# Editing an antibody against yeast GBP2

The target was the single-strand telomeric DNA-binding protein GBP2 from Saccharomyces cerevisiae.

Target sequence: GSHIDETAAKFTEGVNPGGDRNCFIYCSNLPFSTARSDLFDLFGPIGKINNAELKPQENGQPTGVAVVEYENLVDADFCIQKLNNYNYGGCSLQISYARRD

Starting antibody Fv, with each chain numbered sequentially: VH: DVQLQESGPSLVKPSQTLSLTCSVTGDSISSRAWSWIRKFPGNRLEYMGYVLSNDTHEYNPSLKSRISITRDTSKNQYYLDLNSVTTEDTATYYCANLFRPYWGQGTLVTVSA VL: DIVLTQSPATLSVTPGNSVSLSCRASQSVGDNLHWYQQKSHESPRLLIKYADDLMSGIPSRFSGSGSGTDFTLSINSVETEDFGMYFCQQRDFFLFTFGGGTKLEIK

Backbone model:
């Protein structure tokens, strides 16, 4: 519902790709059918996740974007190493450190 | 309350395909990652692989040419096929979600002539 | 290829005493090391995630410690229901591996 959308909006608001090394991961090109729980199954094997949210719909269409916060910096490094360009549900994921402007 | 139950043959001959079904109740398999694990005689556990909600799968490299994990969301079931079995594939097979976690009770499969 | 080596293979203990079980990784796994218990005729049960994070519903006499390559599961004042197999597990993205296990048995 709208409550869930507001929480995701706060976590993903102002977050962009191509940041310097940090614990936040920006992921784009997710299949539009991706649910929040899928993020934990995809990113959880990398390391301990503090939070993960899908960026809410824009213009009635899923963004295909998620932001993931790992507890440990080295896990964010590993995430990019293993999952950038990973074929997930027919989509090639684009993963980098997130930046907050 | 989530329950996982393995079903299939308890005896398979060498060179045949071992086929098992995991039936899931209390949760939808379309929203979770589901895996197969086996326990050999002598208590060694081996992770076999998983399938994700969008049918993306990852298999243990030691099994890569022999294993297939598939699912049928309309039946809320997922499956293991292990080809060309030998007596070394004798084990108790578990279906599981390792992240929640949930485990089935396990089913012993013996590979014997 | 990460190998997890558990020692000892068998540990005999009188209830009431405390024990420590070792898991050593062939290369660093950070804190991405998890502990399972499996009693006879039961499915494995996750006790501790991420080296030291005790799962809900698991008695406080269980604890985990370590990072990198050397990990320990401790049981303070072993109870009769604690006997069984203990496995460590690590996750290398999609390739999960288990240690060979430690059998905890009554002395």

All structures and binding effects described here were computed, not measured.

## Heavy CDR2

The first design made the edit heavy His57Ile, at a position with no lasting target contact. Its binding outlook was likely positive, and it became the current lead. The isoleucine did not engage the target either, and neighboring heavy Thr56 lost its contact with target Tyr88, so the contacts did not explain the gain.

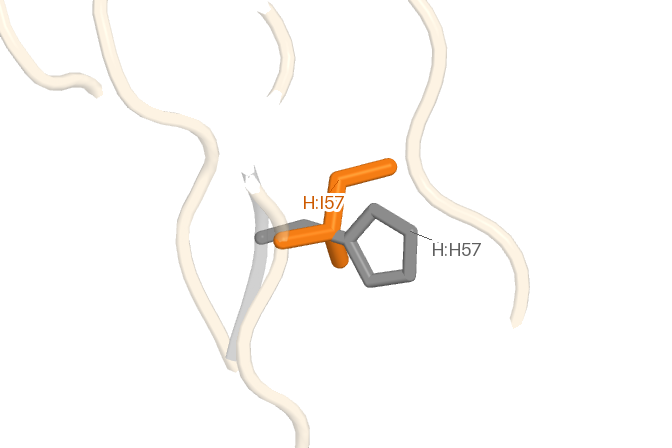
Heavy His57Ile, with the old side chain gray and the new one orange; target residues, blue in other close-ups, are too distant to be drawn. Only one of the repeated predictions is pictured each time, with dashes for its possible hydrogen bonds; only those that persist from model to model count as bonds in the text.

## The light chain loops

The next design combined light Arg91Tyr/Phe93Ile/Phe94Leu. Light Arg91 and Phe94 had rested on target Pro45, and light Phe93 on target Ile46, Lys82, Leu83 and Tyr86. The edits probably impaired binding severely and were dropped. Light Tyr91 stayed on target Pro45, but light Leu94 moved to target Tyr86, and light Ile93 reached only target Leu83 and Tyr86. The smaller side chains may have left this hydrophobic patch underfilled.

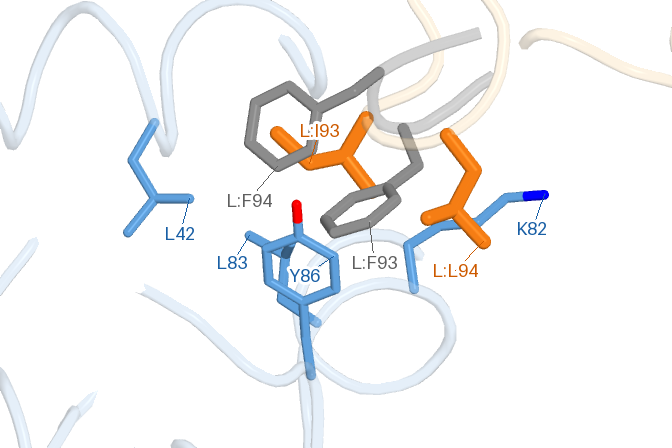
Light Phe93Ile/Phe94Leu near target Leu42, Lys82, Leu83 and Tyr86, with the old binder overlaid on the new pose.

Light Tyr50Ser/Asp53Arg/Arg91Trp came next. Light Tyr50 had lain against target Gly47 and Lys48 while hydrogen bonding to the backbone of target Gly44 and Gly47. Light Asp53 had formed a salt bridge with target Lys48, and light Arg91 had touched target Pro45. The combination likely disfavored complex formation strongly and was discarded. No reliable bound arrangement emerged. Losing the tyrosine ring and placing a positive charge beside a lysine were both plausible causes.

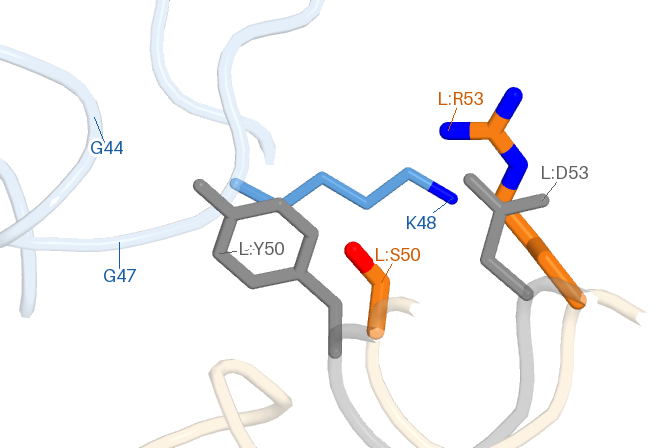
Light Tyr50Ser/Asp53Arg overlaid on the earlier pose, beside target Gly44, Gly47 and Lys48.

Another design joined heavy Ser53Gly with light Asp92Tyr/Phe93Thr. Heavy Ser53 had hydrogen bonded to target Asp38, light Asp92 had paired with target Lys82, and light Phe93 had covered the patch around target Leu83. This variant probably bound far less strongly, so the current lead stood. It could not be placed on the target with confidence, perhaps because polar and hydrophobic anchors were removed together.

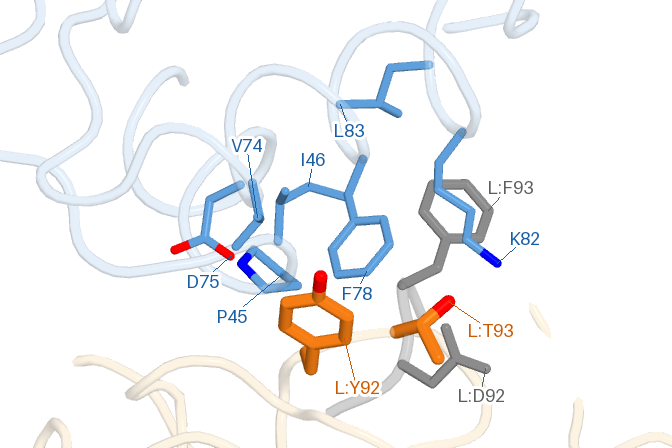
Light Asp92Tyr/Phe93Thr overlaid on the earlier pose, near target Ile46, Phe78, Lys82 and Leu83.

Light Phe93Leu changed only the ring that touched target Ile46, Lys82, Leu83 and Tyr86. Swapping it in was predicted to leave a weaker binder, and it was not kept. Leucine retained target Leu83 and Tyr86 and added Pro45, but lost Ile46 and Lys82. Light Asn32 also lost its hydrogen bond to the target Ile46 backbone. Hydrophobic character alone apparently did not replace the ring's shape and reach.

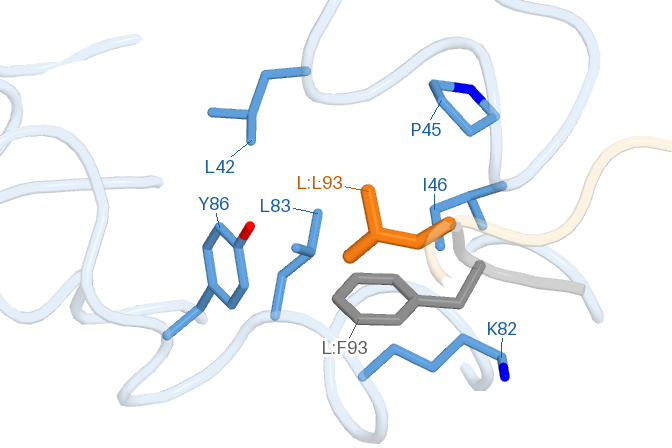
Light Phe93Leu among target Pro45, Ile46, Lys82, Leu83 and Tyr86.

Light Tyr50Thr, another single edit, replaced the tyrosine lying along target Gly44, Gly47 and Lys48. Its binding outlook was likely strongly negative, and tyrosine stayed. No convincing complex was found. Glycines leave the backbone accessible to a flat ring, and threonine, despite its hydroxyl, was probably too short to cover that surface.

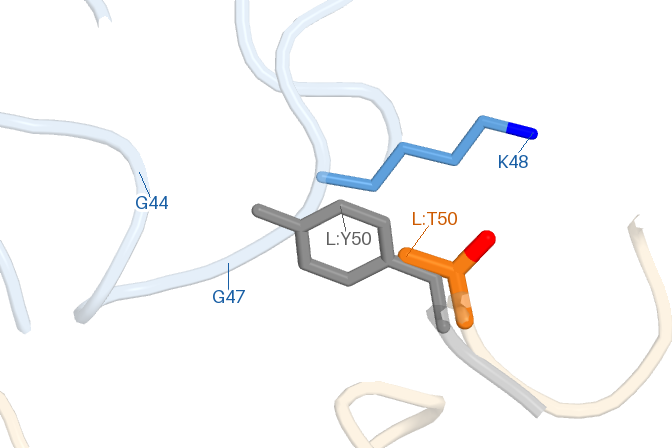
Light Tyr50Thr overlaid on the earlier pose, with target Gly44, Gly47 and Lys48.

Light Asn32Leu/Asp53Trp/Phe93Trp spanned all the light chain's binding loops. Light Asn32 had hydrogen bonded to the backbone of target Pro45 and Ile46, light Asp53 had paired with target Lys48, and light Phe93 had sat on the target's Leu83 patch. These edits probably impaired binding greatly and were set aside. The bound position was uncertain, but trading polar partners for bulk may have both loosened and crowded the interface.

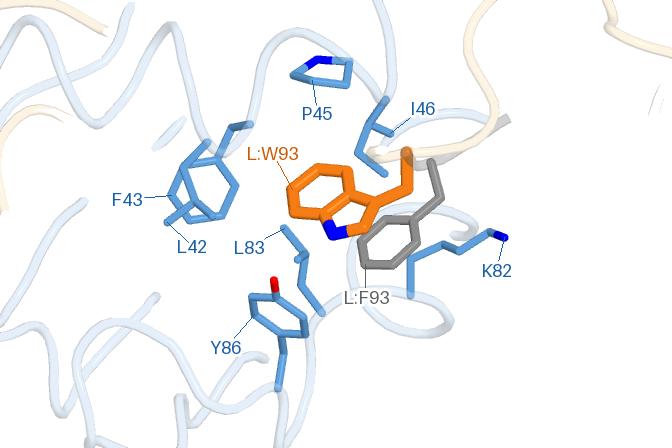
Light Phe93Trp near target Pro45, Ile46, Lys82, Leu83 and Tyr86.

## Around target Tyr88 and Pro45

Heavy Asn54Gly/Thr56Tyr/Phe99Ser followed. Heavy Asn54 had touched target Tyr88 and Gly89, heavy Thr56 had touched target Tyr86 and hydrogen bonded to the Gly89 backbone, and heavy Phe99 had rested on target Pro45. The set likely disfavored complex formation heavily and was rejected. The antibody docked differently: heavy Gly54 had no steady partner, heavy Tyr56 met target Pro45 and Lys82, and heavy Ser99 hydrogen bonded to target Ser37 and Asp41. These new contacts apparently did not make up for the original fit.

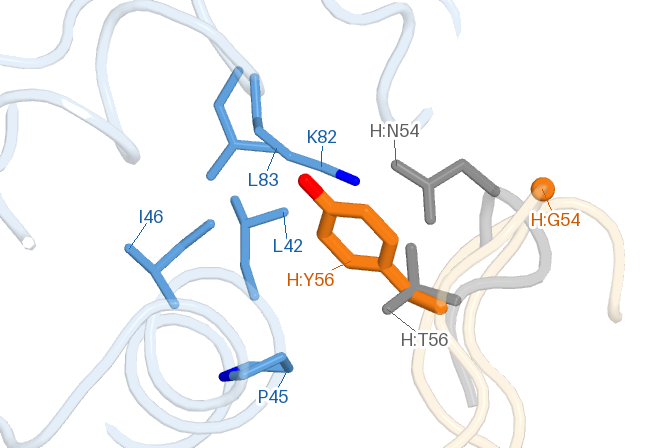
Heavy Asn54Gly/Thr56Tyr with target Leu42, Pro45 and Lys82, the old binder overlaid on the new pose.

The next design paired heavy Leu52Phe/Phe99Met with light Asp92Thr. Heavy Leu52 had contacted target Tyr88, heavy Phe99 had contacted target Pro45, and light Asp92 had formed a salt bridge with target Lys82. This variant probably bound much more strongly and became the current lead. Heavy Phe52 now spanned target Leu42 and Tyr88, and heavy Met99 covered target Gly44 and Pro45. Heavy Thr56 regained target Tyr88, and light Phe94 reached target Leu83. Light Thr92 merely grazed target Pro45, so broader nonpolar packing may have outweighed the lost salt bridge, though no single edit could be credited.

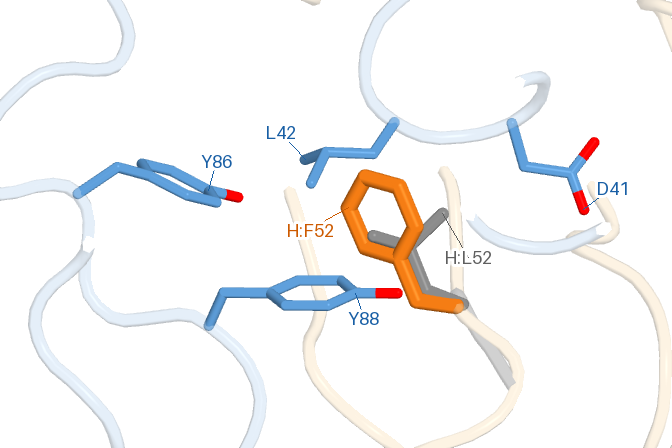
Heavy Leu52Phe beside target Asp41, Leu42, Tyr86 and Tyr88.

Heavy Asn54Leu replaced the amide lying against target Tyr88 and Gly89. The swap was expected to leave a weaker binder and was not carried forward. Leucine kept target Tyr88 but traded Gly89 for Pro31. A small polar side chain may have suited the backbone near that glycine better.

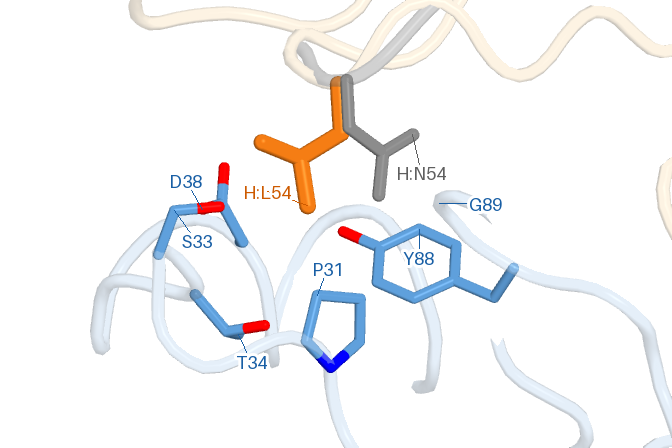
Heavy Asn54Leu with target Pro31, Tyr88 and Gly89.

## Around target Asp75 and Gly47

Heavy Arg100Gly was then combined with light Asp31Lys/Arg91Ser. Heavy Arg100 had made no steady contact, and light Arg91 had only brushed target Pro45. Light Asp31 had hydrogen bonded to target Asn72 while sitting near the acidic target residues Glu71 and Asp75. The binding outlook was likely positive, making this the current lead.

Light Lys31 just reached target Asn72, while light Ser91 settled against target Pro45 and hydrogen bonded to its backbone. Light Asn32 gave up its own bond there and gained bonds to target Asp75 and the Gly47 backbone. Relief of charge repulsion and a closer backbone fit could both have contributed.

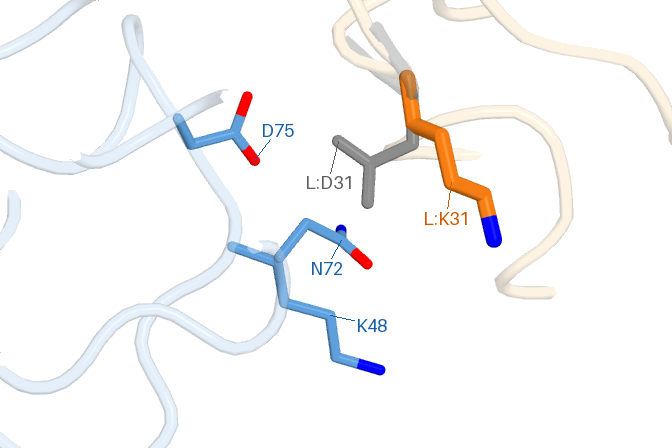
Light Asp31Lys near target Lys48, Asn72 and Asp75.

Heavy Arg32Val/Phe52Asn came with light Tyr50Phe. Heavy Arg32 had grazed target Asp41, and heavy Phe52 had pressed against target Asp41, Leu42 and Tyr88. Light Tyr50 had covered target Gly47 and Lys48 and hydrogen bonded to the Gly44 backbone. The edits probably impaired binding severely and were dropped. With no trustworthy complex to inspect, the loss of the heavy chain ring and of the light chain hydroxyl both remained suspects.

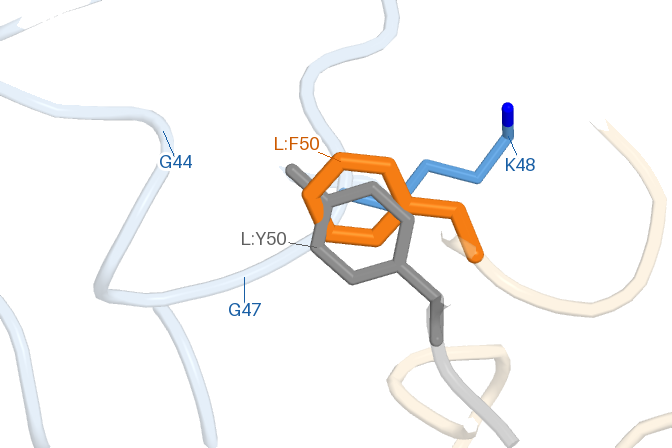
Light Tyr50Phe beside target Gly44, Gly47 and Lys48.

Light Asn32Pro/Phe93Thr/Phe96Tyr was next. Light Asn32 had hydrogen bonded to target Asp75 and the backbone of Ile46 and Gly47. Light Phe93 by now touched only target Lys82, and light Phe96 lay on target Pro45. The edits likely left complex formation about unchanged, and the current lead was retained. Light Pro32 nestled against target Pro45 and Ile46, light Thr93 touched and hydrogen bonded to target Lys82, and light Tyr96 skimmed target Pro45. These contacts, with extra heavy chain packing, may have offset the lost bonds.

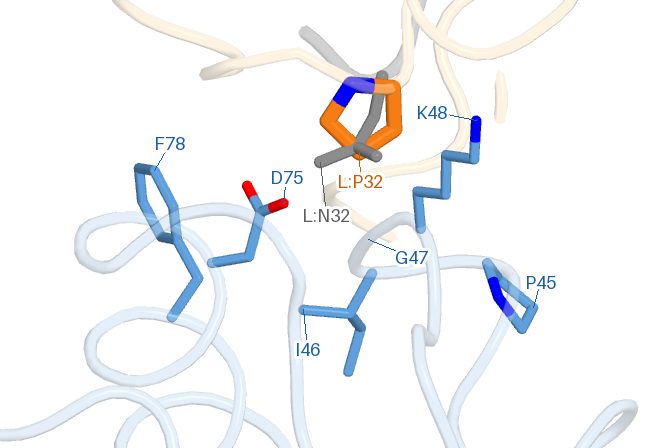
Light Asn32Pro among target Pro45, Ile46, Gly47 and Asp75.

## The edge near target Gly89

Heavy Asn54Gln lengthened the side chain touching target Tyr88 and Gly89 by one carbon. The variant probably bound far less strongly and was discarded. It yielded no dependable binding geometry. Because the amide was preserved, the result suggested that length and shape mattered here.

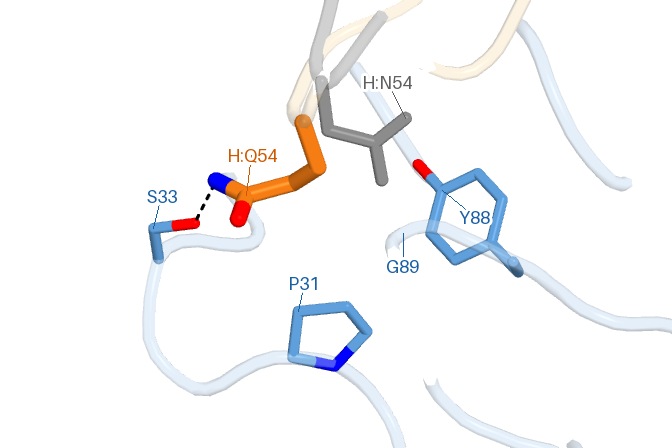
Heavy Asn54Gln near target Pro31, Ser33, Tyr88 and Gly89.

Another design combined heavy Ser53His/Asn54Leu with light Asn32Phe. Heavy Ser53 had hydrogen bonded to target Asp38, heavy Asn54 had touched target Tyr88 and Gly89, and light Asn32 had bonded to target Ile46, Gly47 and Asp75. Swapping these in was predicted to leave a much weaker binder, and none was kept. The antibody found no clear placement, possibly because rings were too bulky for sites held by small hydrogen bonding residues.

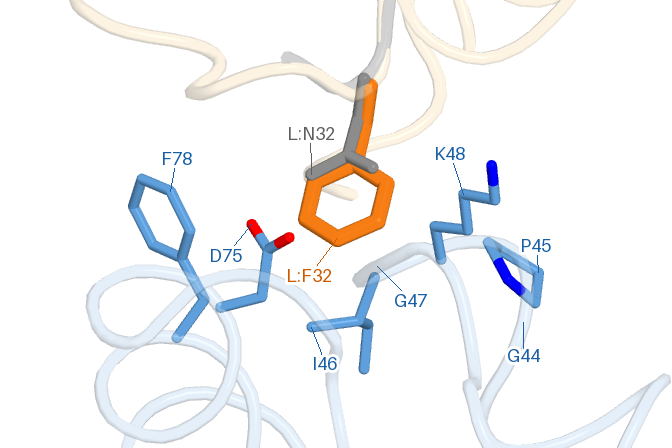
Light Asn32Phe overlaid on the earlier pose, with target Pro45, Ile46, Gly47 and Asp75.

Heavy Asn54Leu/Pro101Asp was joined with light Asp52Ser. Of the old residues, only heavy Asn54 had steadily touched the target, at Tyr88 and Gly89. The binding outlook was likely neutral, and the current lead stayed. Heavy Leu54 contacted target Pro31, Thr34 and Tyr88, heavy Met99 regained target Gly44, and the other edited residues still had no steady partners. Since leucine alone had been unfavorable earlier, its cost apparently depended on the surrounding sequence.

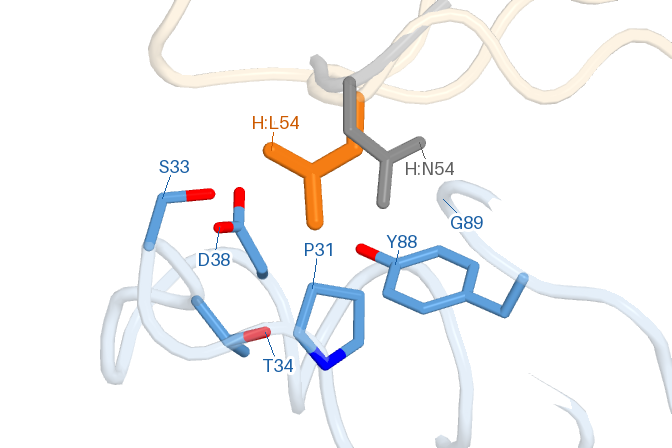
Heavy Asn54Leu with target Pro31, Thr34, Tyr88 and Gly89.

## The whole interface

The best design carried heavy Leu52Phe/His57Ile/Phe99Met/Arg100Gly and light Asp31Lys/Arg91Ser/Asp92Thr. It was predicted to bind far better than the starting antibody, with a confidently modelled interface.

Final sequence: VH: DVQLQESGPSLVKPSQTLSLTCSVTGDSISSRAWSWIRKFPGNRLEYMGYVFSNDTIEYNPSLKSRISITRDTSKNQYYLDLNSVTTEDTATYYCANLMGPYWGQGTLVTVSA VL: DIVLTQSPATLSVTPGNSVSLSCRASQSVGKNLHWYQQKSHESPRLLIKYADDLMSGIPSRFSGSGSGTDFTLSINSVETEDFGMYFCQQSTFFLFTFGGGTKLEIK

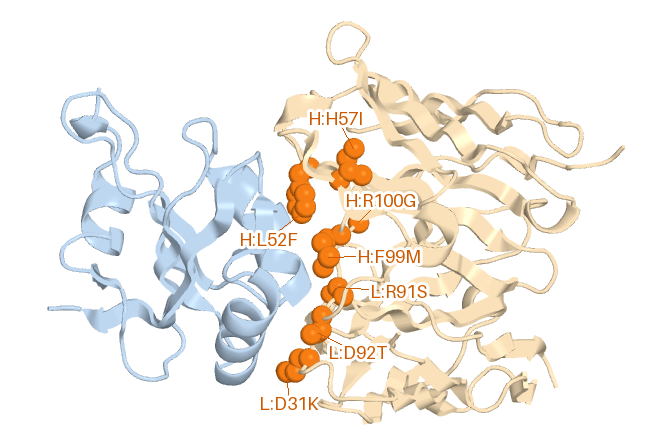
The final complex, with the target pale blue, the binder pale orange and side chains that differ from the start as orange spheres.

On the heavy chain, the predictions favored nonpolar packing bordered by compact polar residues. That meant an aromatic ring at heavy 52 against target Leu42 and Tyr88, together with methionine at heavy 99 on target Pro45. Around them, heavy Ala33, Ser53, Thr56 and Glu58 hydrogen bonded to target Asp41, Asp38, Gly89 and Tyr86, respectively, and a short amide at heavy 54 fitted beside target Gly89.

On the light chain, they favored tyrosine at 50 along the target's exposed backbone and an acid at 53 facing target Lys48. The preferred combination also had small hydrogen bonding residues at light 32 and 91, and no negative charge at light 31 near target Glu71 and Asp75. Light Thr92, Phe93 and Phe96 covered target Phe78, Lys82 and Pro45, respectively.

The clearest edits to avoid, each predicted to weaken binding on its own, were light Tyr50Thr and heavy Asn54Gln, followed by light Phe93Leu and heavy Asn54Leu. Combinations that put rings at light 32 or 91 also fared poorly. Some preferences depended on context, since light Pro32, light Thr93 and heavy Leu54 each appeared in a design predicted to bind about as well as the best.